Biochemist: How does a binder grip a largely helical patch where small alanines and glycines lie among bulkier hydrophobic groups and charges of both signs? The target is a SnoaL-like domain-containing protein from Actinomycetes, possibly just one domain of it.

The target sequence is: MTTPLGQVQAFYTAARSADAVGLAKLLHPGFEAHTAPGMPCGAGGAFHGPDEALGRIWGAVYQEFETVPYPETWQETSDGTFVVTGHYRGTARSTGRAYEAEFVHLWRVADDKLSWLHQYTDTTRWNEALTPIERV

The starting nanobody is: QLQLVESGGGLVQAGGSMRLSCAASGTIEYYVVGWHRQAPGKQRELVAKIFFGGTKYDDSVKGRFTISRDNTKNTVYLQMNSLKVEDTAVYYCAANKSLRPEGLYWGQGTQVTVSS

The predicted pose of the binder on its target:
Amino acid sequence: MTTPLGQVQAFYTAARSADAVGLAKLLHPGFEAHTAPGMPCGAGGAFHGPDEALGRIWGAVYQEFETVPYPETWQETSDGTFVVTGHYRGTARSTGRAYEAEFVHLWRVADDKLSWLHQYTDTTRWNEALTPIERV
Amino acid sequence: QLQLVESGGGLVQAGGSMRLSCAASGTIEYYVVGWHRQAPGKQRELVAKIFFGGTKYDDSVKGRFTISRDNTKNTVYLQMNSLKVEDTAVYYCAANKSLRPEGLYWGQGTQVTVSS
Repeated sequence: MTTPLGQVQAFYTAARSADAVGLAKLLHPGFEAHTAPGMPCGAGGAFHGPDEALGRIWGAVYQEFETVPYPETWQETSDGTFVVTGHYRGTARSTGRAYEAEFVHLWRVADDKLSWLHQYTDTTRWNEALTPIERV
Repeated sequence: QLQLVESGGGLVQAGGSMRLSCAASGTIEYYVVGWHRQAPGKQRELVAKIFFGGTKYDDSVKGRFTISRDNTKNTVYLQMNSLKVEDTAVYYCAANKSLRPEGLYWGQGTQVTVSS
């Protein structure tokens, strides 16, 4: 039996393994995502529908970063919004630079599918990781 | 275990066109699928990939090559136009359930030879 919290938890399981099929199956056909505008790789802003979100957020990010979101706290508001806090940890593939960026994810669930995401994250950490260290 | 079979390669004159096909043994909907190539003595390089309504191309092929997908036939295509001698390589199809580059399923490759 699935629960709304269970679907939110399933996102982090699928994201840990970068499971494209699993992520696609979790998203509502009407999925809407809002990510931090300063995200690199074109992954910042508003995205409509699961295909756009999978390709332009997670596809773009995982092609440039070896990274995993680690959820740490879980809250539910009285109106049914799930608040997940944690950190992304990994490296940028192009530079090999390690990074850690705090996140807050706000989720809503409709029809046993993830219907809405709003992401806050420390985009400075993401962008610094993509900057090559200058050589002499 | 997903199996991929490339076809459509061969000999073509510079300036010509060719379409490669990659037939999968099962559904590839939601897979990240790409074409890679390896010229003699060179490293294998990404040419194009298709994912979730988006595409990405190596700069050397932008505007000349087009990747497309037919999920009903479990097939991905690479349309190659305005071919150059430097496009000569073995072309490999790769597919992945993961959004990460590692863990790819590979075909056996198809030779493309561009003559001047």

Structural biologist: All the structures and outcomes here come from computation, not from experiment. Each mutant is compared with the template, meaning the best design so far. Swaps are always in the binder, and numbering runs sequentially along each chain, following no antibody scheme.

Biochemist: What does Y30L+F51M do, in CDR1 and CDR2?

Structural biologist: It is predicted to impair binding. Two aromatic rings give way to nonaromatic hydrophobic chains. Neither the start nor the mutant has a reliable placement on the target, so I can't point to a lost contact.

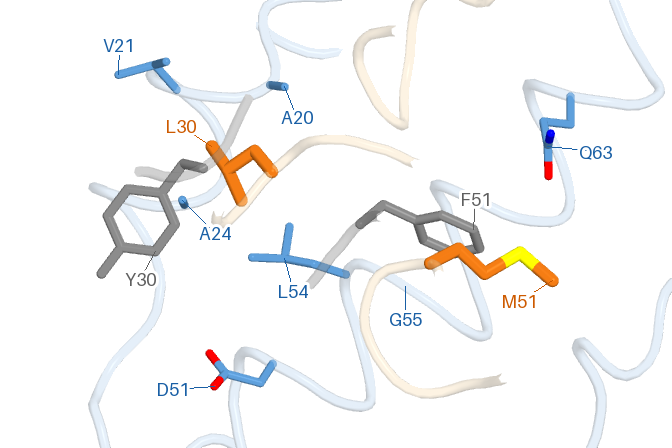
Y30L+F51M is shown with target Ala20, Val21, Asp51 and Leu54, with old side chains gray, new ones orange and target residues blue. In every panel, a dashed line is a polar contact in that particular model; the discussion ignores those that don't recur across predictions.

Biochemist: And L99R, in CDR3?

Structural biologist: The calculation disfavors it. A branched hydrocarbon becomes a long, positively charged chain, but the surroundings of both are uncertain.

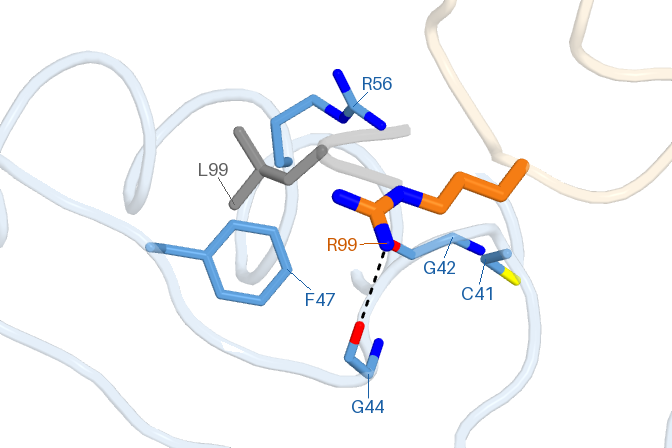
L99R is shown with target Cys41, Phe47 and Arg56, the old binder overlaid on the new pose.

Biochemist: What about R100M, next door?

Structural biologist: That is disfavored too. Methionine keeps much of arginine's length without its charge, though no trustworthy contacts link that to the result.

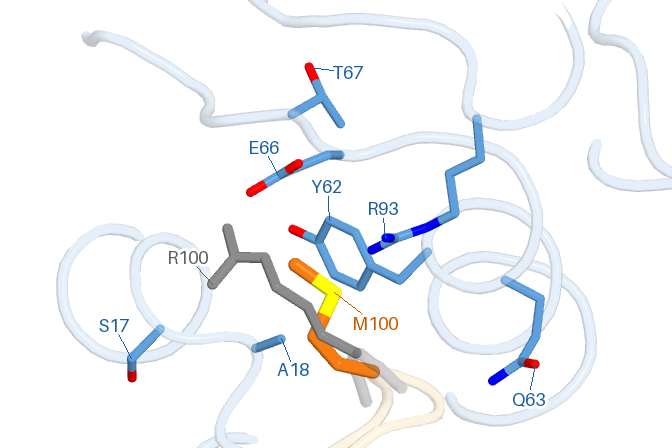
R100M appears with target Ser17, Ala18, Glu66 and Arg93.

Biochemist: How does K97L fare in the same loop?

Structural biologist: Binding is predicted to suffer. Leucine replaces a flexible, charged chain with a shorter, greasy one, and the modelled complex is too uncertain to say why that matters.

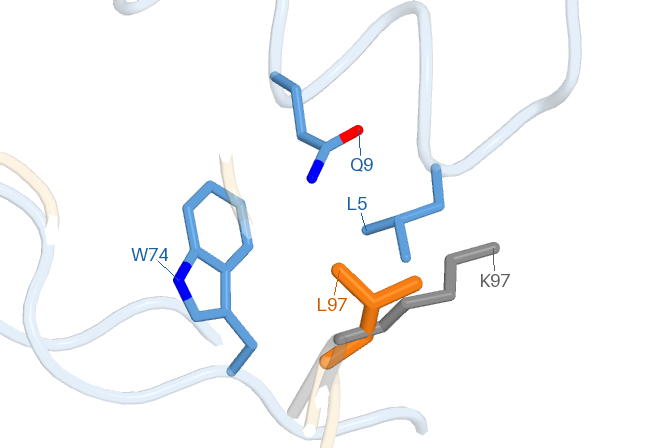
K97L is drawn with target Leu5, Gln9 and Trp74, the old binder superimposed on the new pose.

Biochemist: And F52W+R100E?

Structural biologist: The pair is disfavored by the calculation. It enlarges a CDR2 ring and reverses a CDR3 charge, and their effects can't be separated.

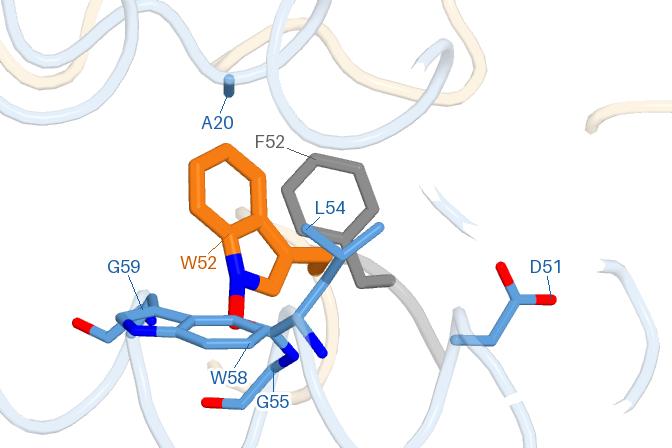
The F52W swap is shown with target Ala20, Asp51, Leu54 and Trp58.

Biochemist: What happens with L99T?

Structural biologist: It is predicted to impair binding. Threonine is smaller and more polar than leucine. Together with L99R, this suggests that the position prefers a hydrophobic chain, although the binder still has no settled pose.

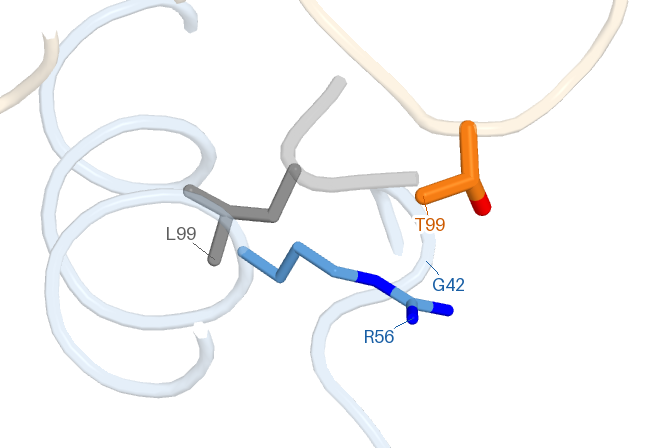
L99T appears with target Gly42 and Arg56, the old binder overlaid on the new pose.

Biochemist: And the combination L99T+E102T?

Structural biologist: The calculation again favors the template. Removing the negative charge of binder Glu102 does not make up for having threonine at position 99.

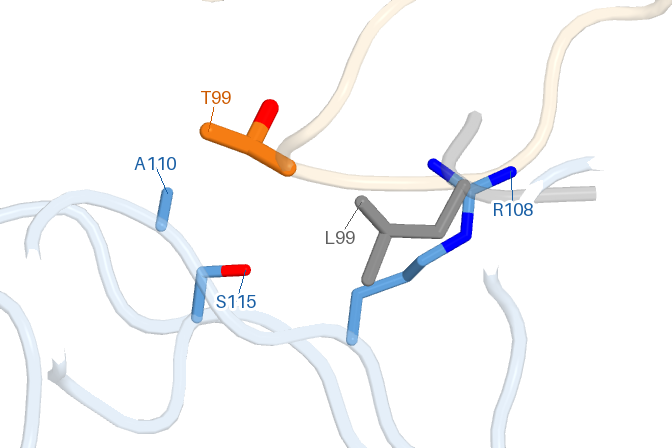
The L99T swap is drawn with target Arg108, Ala110 and Ser115, the old binder placed on the new pose.

Biochemist: What does F51S+P101V give?

Structural biologist: A predicted loss in binding. Serine removes a CDR2 ring, and valine lifts proline's restraint on the CDR3 backbone. Without dependable contacts, either could be responsible.

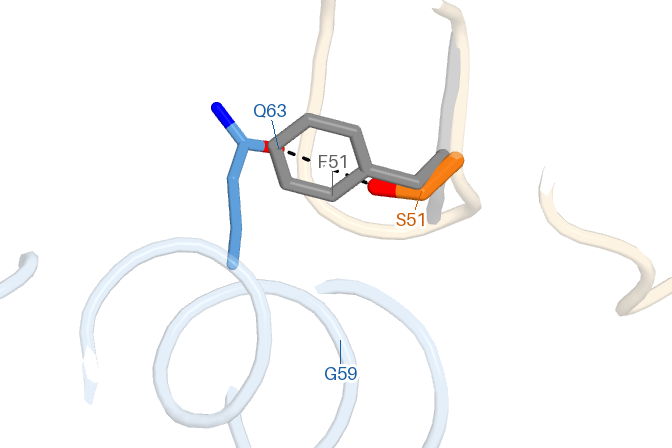
The F51S swap is shown with target Gly59 and Gln63, the old binder superimposed on the new pose.

Biochemist: How about L99I+R100S?

Structural biologist: It is disfavored. Isoleucine stays hydrophobic but branches closer to the backbone, while serine gives up arginine's reach and charge. The uncertain structure doesn't tell me which matters.

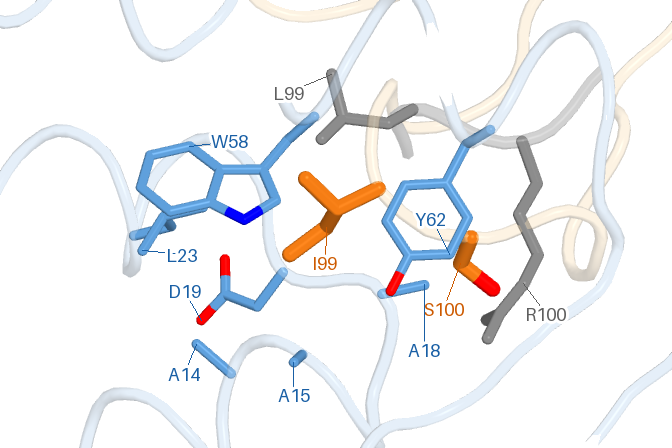
L99I+R100S appears with target Ala18, Leu23, Trp58 and Tyr62.

Biochemist: And S98M+P101H?

Structural biologist: Predicted binding is about unchanged. Both CDR3 side chains grow, yet the binder's placement remains unresolved. The starting design stays as the template.

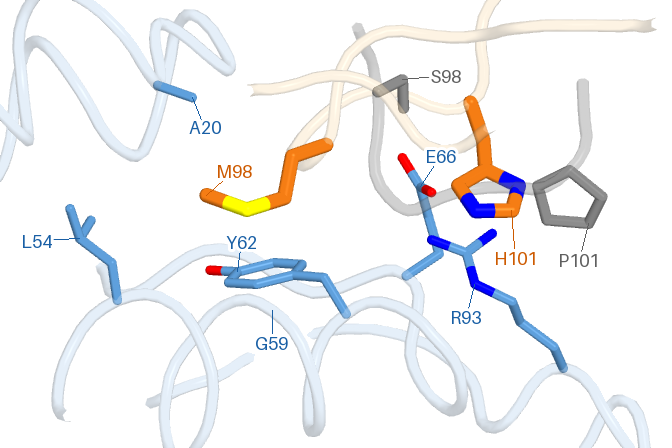
S98M+P101H is drawn with target Ala20, Tyr62, Glu66 and Arg93, the old binder overlaid on the new pose.

Biochemist: What does G53D do in CDR2?

Structural biologist: It is predicted to improve binding, and this mutant becomes the template. The glycine version has no clear pose, but this one does. Binder Asp53 forms a salt bridge with target Arg56 and rests against target Asp51, with a hydrogen bond between their backbones. It also lies near target Glu52, a like charge. I infer that pairing with the arginine, which glycine has no side chain to do, outweighs that repulsion.

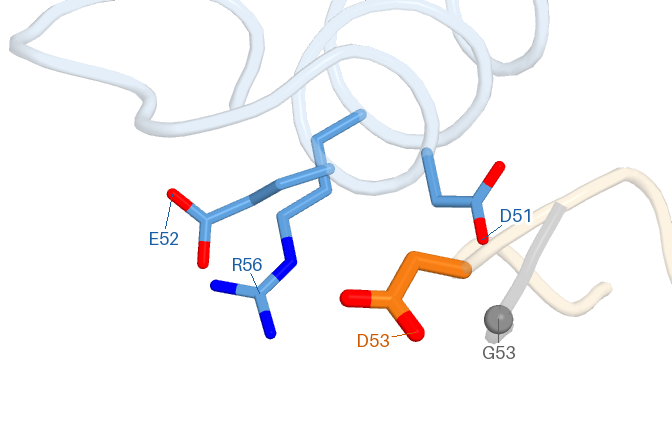
G53D is shown with target Asp51, Glu52 and Arg56.

Biochemist: With Asp53 carried forward, what about F51H+R100N?

Structural biologist: The calculation strongly disfavors it. In the template, binder Phe51 lies over target Gly55 and Gly59, whose lack of side chains lets a ring approach the helix. Binder Arg100 hydrogen-bonds to the backbone of target Ser17, touches Ala18 and forms a salt bridge with Glu66, despite the target's Arg93 nearby. Histidine is more polar than phenylalanine, and asparagine is short and neutral, so either swap could explain why the pose becomes uncertain.

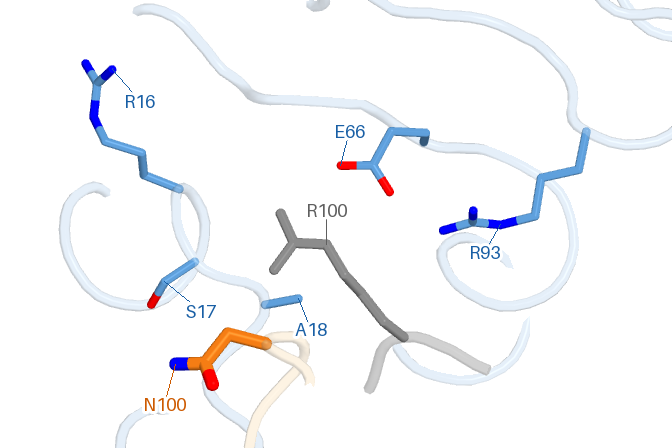
The R100N swap appears with target Ser17, Ala18, Glu66 and Arg93, the mutant overlaid on the template's pose.

Biochemist: And F51L+D53Q?

Structural biologist: This pair is predicted to impair binding, and its placement is unreliable. Leucine offers no flat face to the two target glycines, and neutral glutamine cannot keep the salt bridge to target Arg56. Both are plausible costs, but neither is isolated.

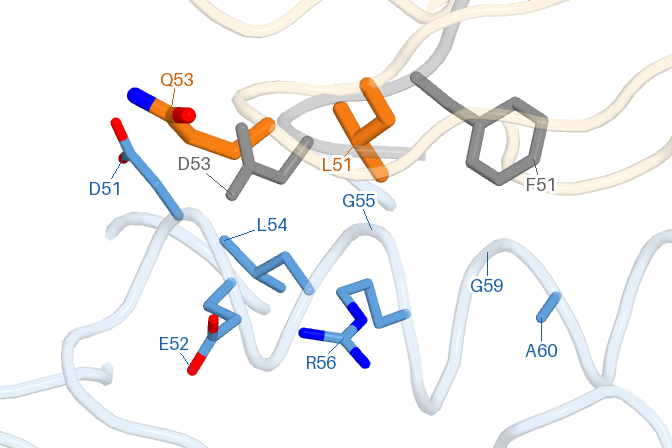
F51L+D53Q is drawn with target Asp51, Gly55, Arg56 and Gly59.

Biochemist: How does L99R+P101S compare?

Structural biologist: It is heavily disfavored. The template's Leu99 nestles against target Ala20, Trp58, Gly59 and Tyr62, while its backbone hydrogen-bonds to target Ala18 and Gln63. Binder Pro101 leans on target Arg93. The mutant has no dependable pose. A charge probably suits leucine's hydrophobic niche poorly, consistent with L99R alone, though losing the proline may contribute.

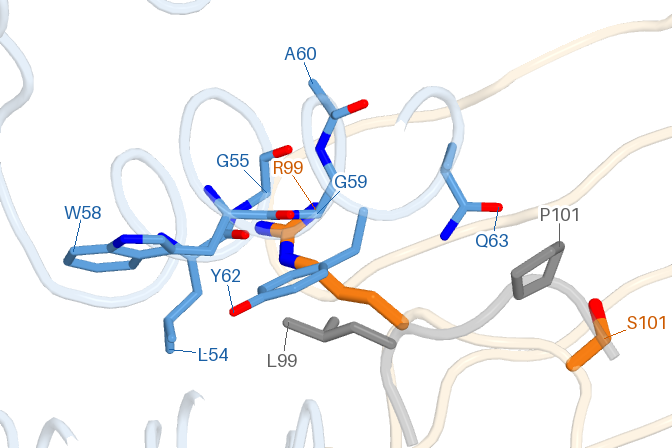
L99R+P101S is shown with target Trp58, Gly59, Tyr62 and Gln63, the mutant placed on the template's pose.

Biochemist: What about F52V+P101Y?

Structural biologist: Predicted binding falls sharply. The template's Phe52 contacts target Ala20, Ala24, Asp51 and Leu54, and its Pro101 meets target Arg93. Valine shrinks the first side chain, while tyrosine adds bulk and frees the backbone at the second. No convincing pose remains, so I can't divide the blame.

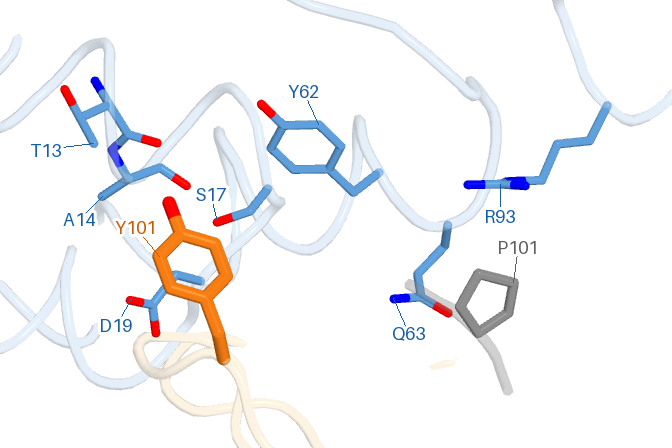
The P101Y swap appears with target Ser17, Tyr62, Gln63 and Arg93, the mutant superimposed on the template's pose.

Biochemist: And E29R+N96S, in CDR1 and CDR3?

Structural biologist: The calculation strongly favors it, and both swaps join the template. Neither old residue has a persistent target contact. Afterward, binder Arg29 only grazes target Asp51, and Ser96 still has no steady partner. Elsewhere, binder Lys97 gains a hydrogen bond between its backbone and that of target Val21, while binder Pro101 loses its contact with target Arg93.

Replacing a negative charge with a positive one near an aspartate could help, and serine might let CDR3 settle differently. Still, these small contact changes don't fully explain so large a gain, and neither swap can take sole credit.

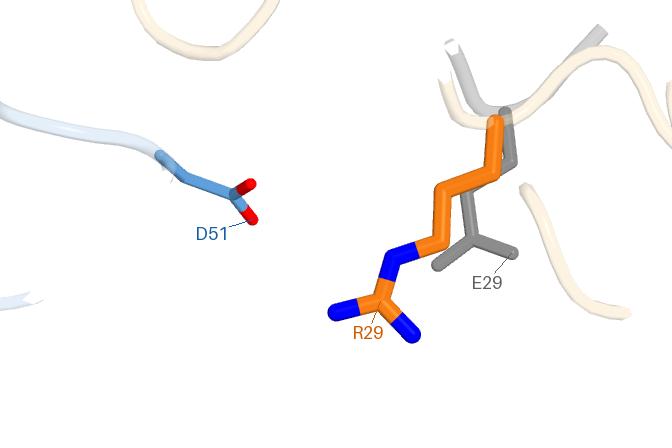
The E29R swap is shown with target Asp51.

Biochemist: On that template, what does F52V+G54N do?

Structural biologist: It is predicted to improve binding, so both swaps are kept. Binder Phe52 touches target Ala20, Ala24, Asp51, Leu54 and Gly55, whereas valine retains only Asp51. Binder Gly54 just brushes target Gly55, but asparagine sits against both Gly55 and Gly59. Meanwhile, binder Tyr30 leaves target Val21 to contact Leu54 and Asp51, hydrogen-bonding to the latter. Target Gln63 loses a hydrogen bond from binder Lys49 and its contact with binder Phe51.

The tyrosine may be taking over surface that the phenylalanine vacates, while asparagine covers more of the helix. Since F52V also occurs in a disfavored mutant, the outcome seems to depend on the accompanying swap or the template.

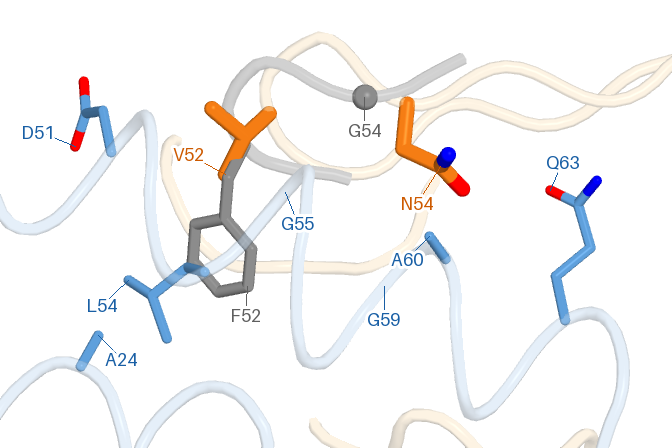
F52V+G54N is drawn with target Ala24, Asp51, Leu54, Gly55 and Gly59.

Biochemist: And V52R+S98W?

Structural biologist: It is predicted to impair binding severely. The template's Val52 rests on target Asp51, and its Ser98 hydrogen-bonds to the backbone of target Ala18. Arginine could in principle pair with that aspartate, but the mutant has no credible pose. Both replacements are much larger and tryptophan removes the hydroxyl, so crowding or a lost hydrogen bond may be the cause.

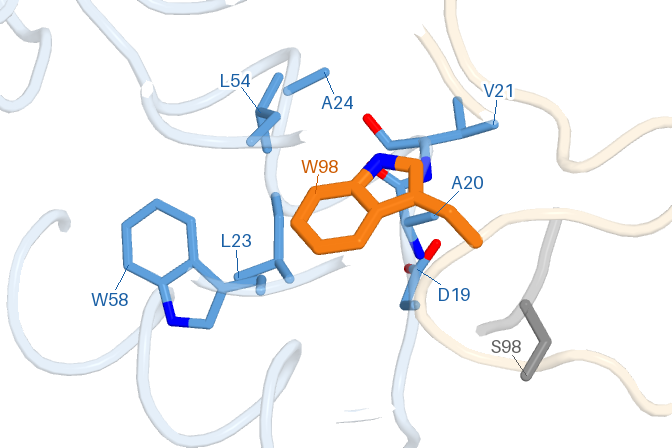
The S98W swap appears with target Asp19, Ala20, Val21 and Trp58, the mutant overlaid on the template's pose.

Biochemist: Which design ranks highest overall?

Structural biologist: The one carrying E29R+F52V+G53D+G54N+N96S. The calculation favors it greatly over the start, and its interface is predicted with confidence.

Its sequence is: QLQLVESGGGLVQAGGSMRLSCAASGTIRYYVVGWHRQAPGKQRELVAKIFVDNTKYDDSVKGRFTISRDNTKNTVYLQMNSLKVEDTAVYYCAASKSLRPEGLYWGQGTQVTVSS

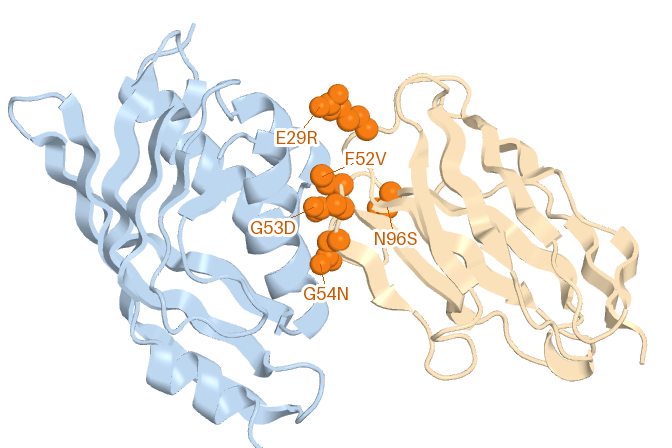
The whole final complex shows the target in pale blue and the binder in pale orange, with side chains that differ from the start as orange spheres.

Biochemist: So what does this target want from a binder?

Structural biologist: The predictions favor complementary charges around a hydrophobic center. In the final model, binder Arg29, Asp53 and Arg100 form salt bridges with target Asp51, Arg56 and Glu66, respectively. Only Asp53 has its benefit isolated by a single favored swap.

In the center, they favor a flat ring at binder position 51, over target Gly55 and Gly59, and leucine at 99, against target Ala20, Trp58 and Tyr62. Binder Tyr30 adds packing and a hydrogen bond to target Asp51, and binder Tyr31 covers target Val21. The compact Val52 and Asn54 in CDR2 are favored as a pair. Binder residues 97 to 100 also hydrogen-bond along the target backbone between Arg16 and Val21, with a small hydroxyl side chain serving at 98.

The predictions argue against polar or charged residues at binder position 99 and against removing Lys97 or Arg100. With less certainty, because those swaps come in pairs, they also discourage replacing the binder's Phe51 or putting bulky side chains at 52 and 98 together.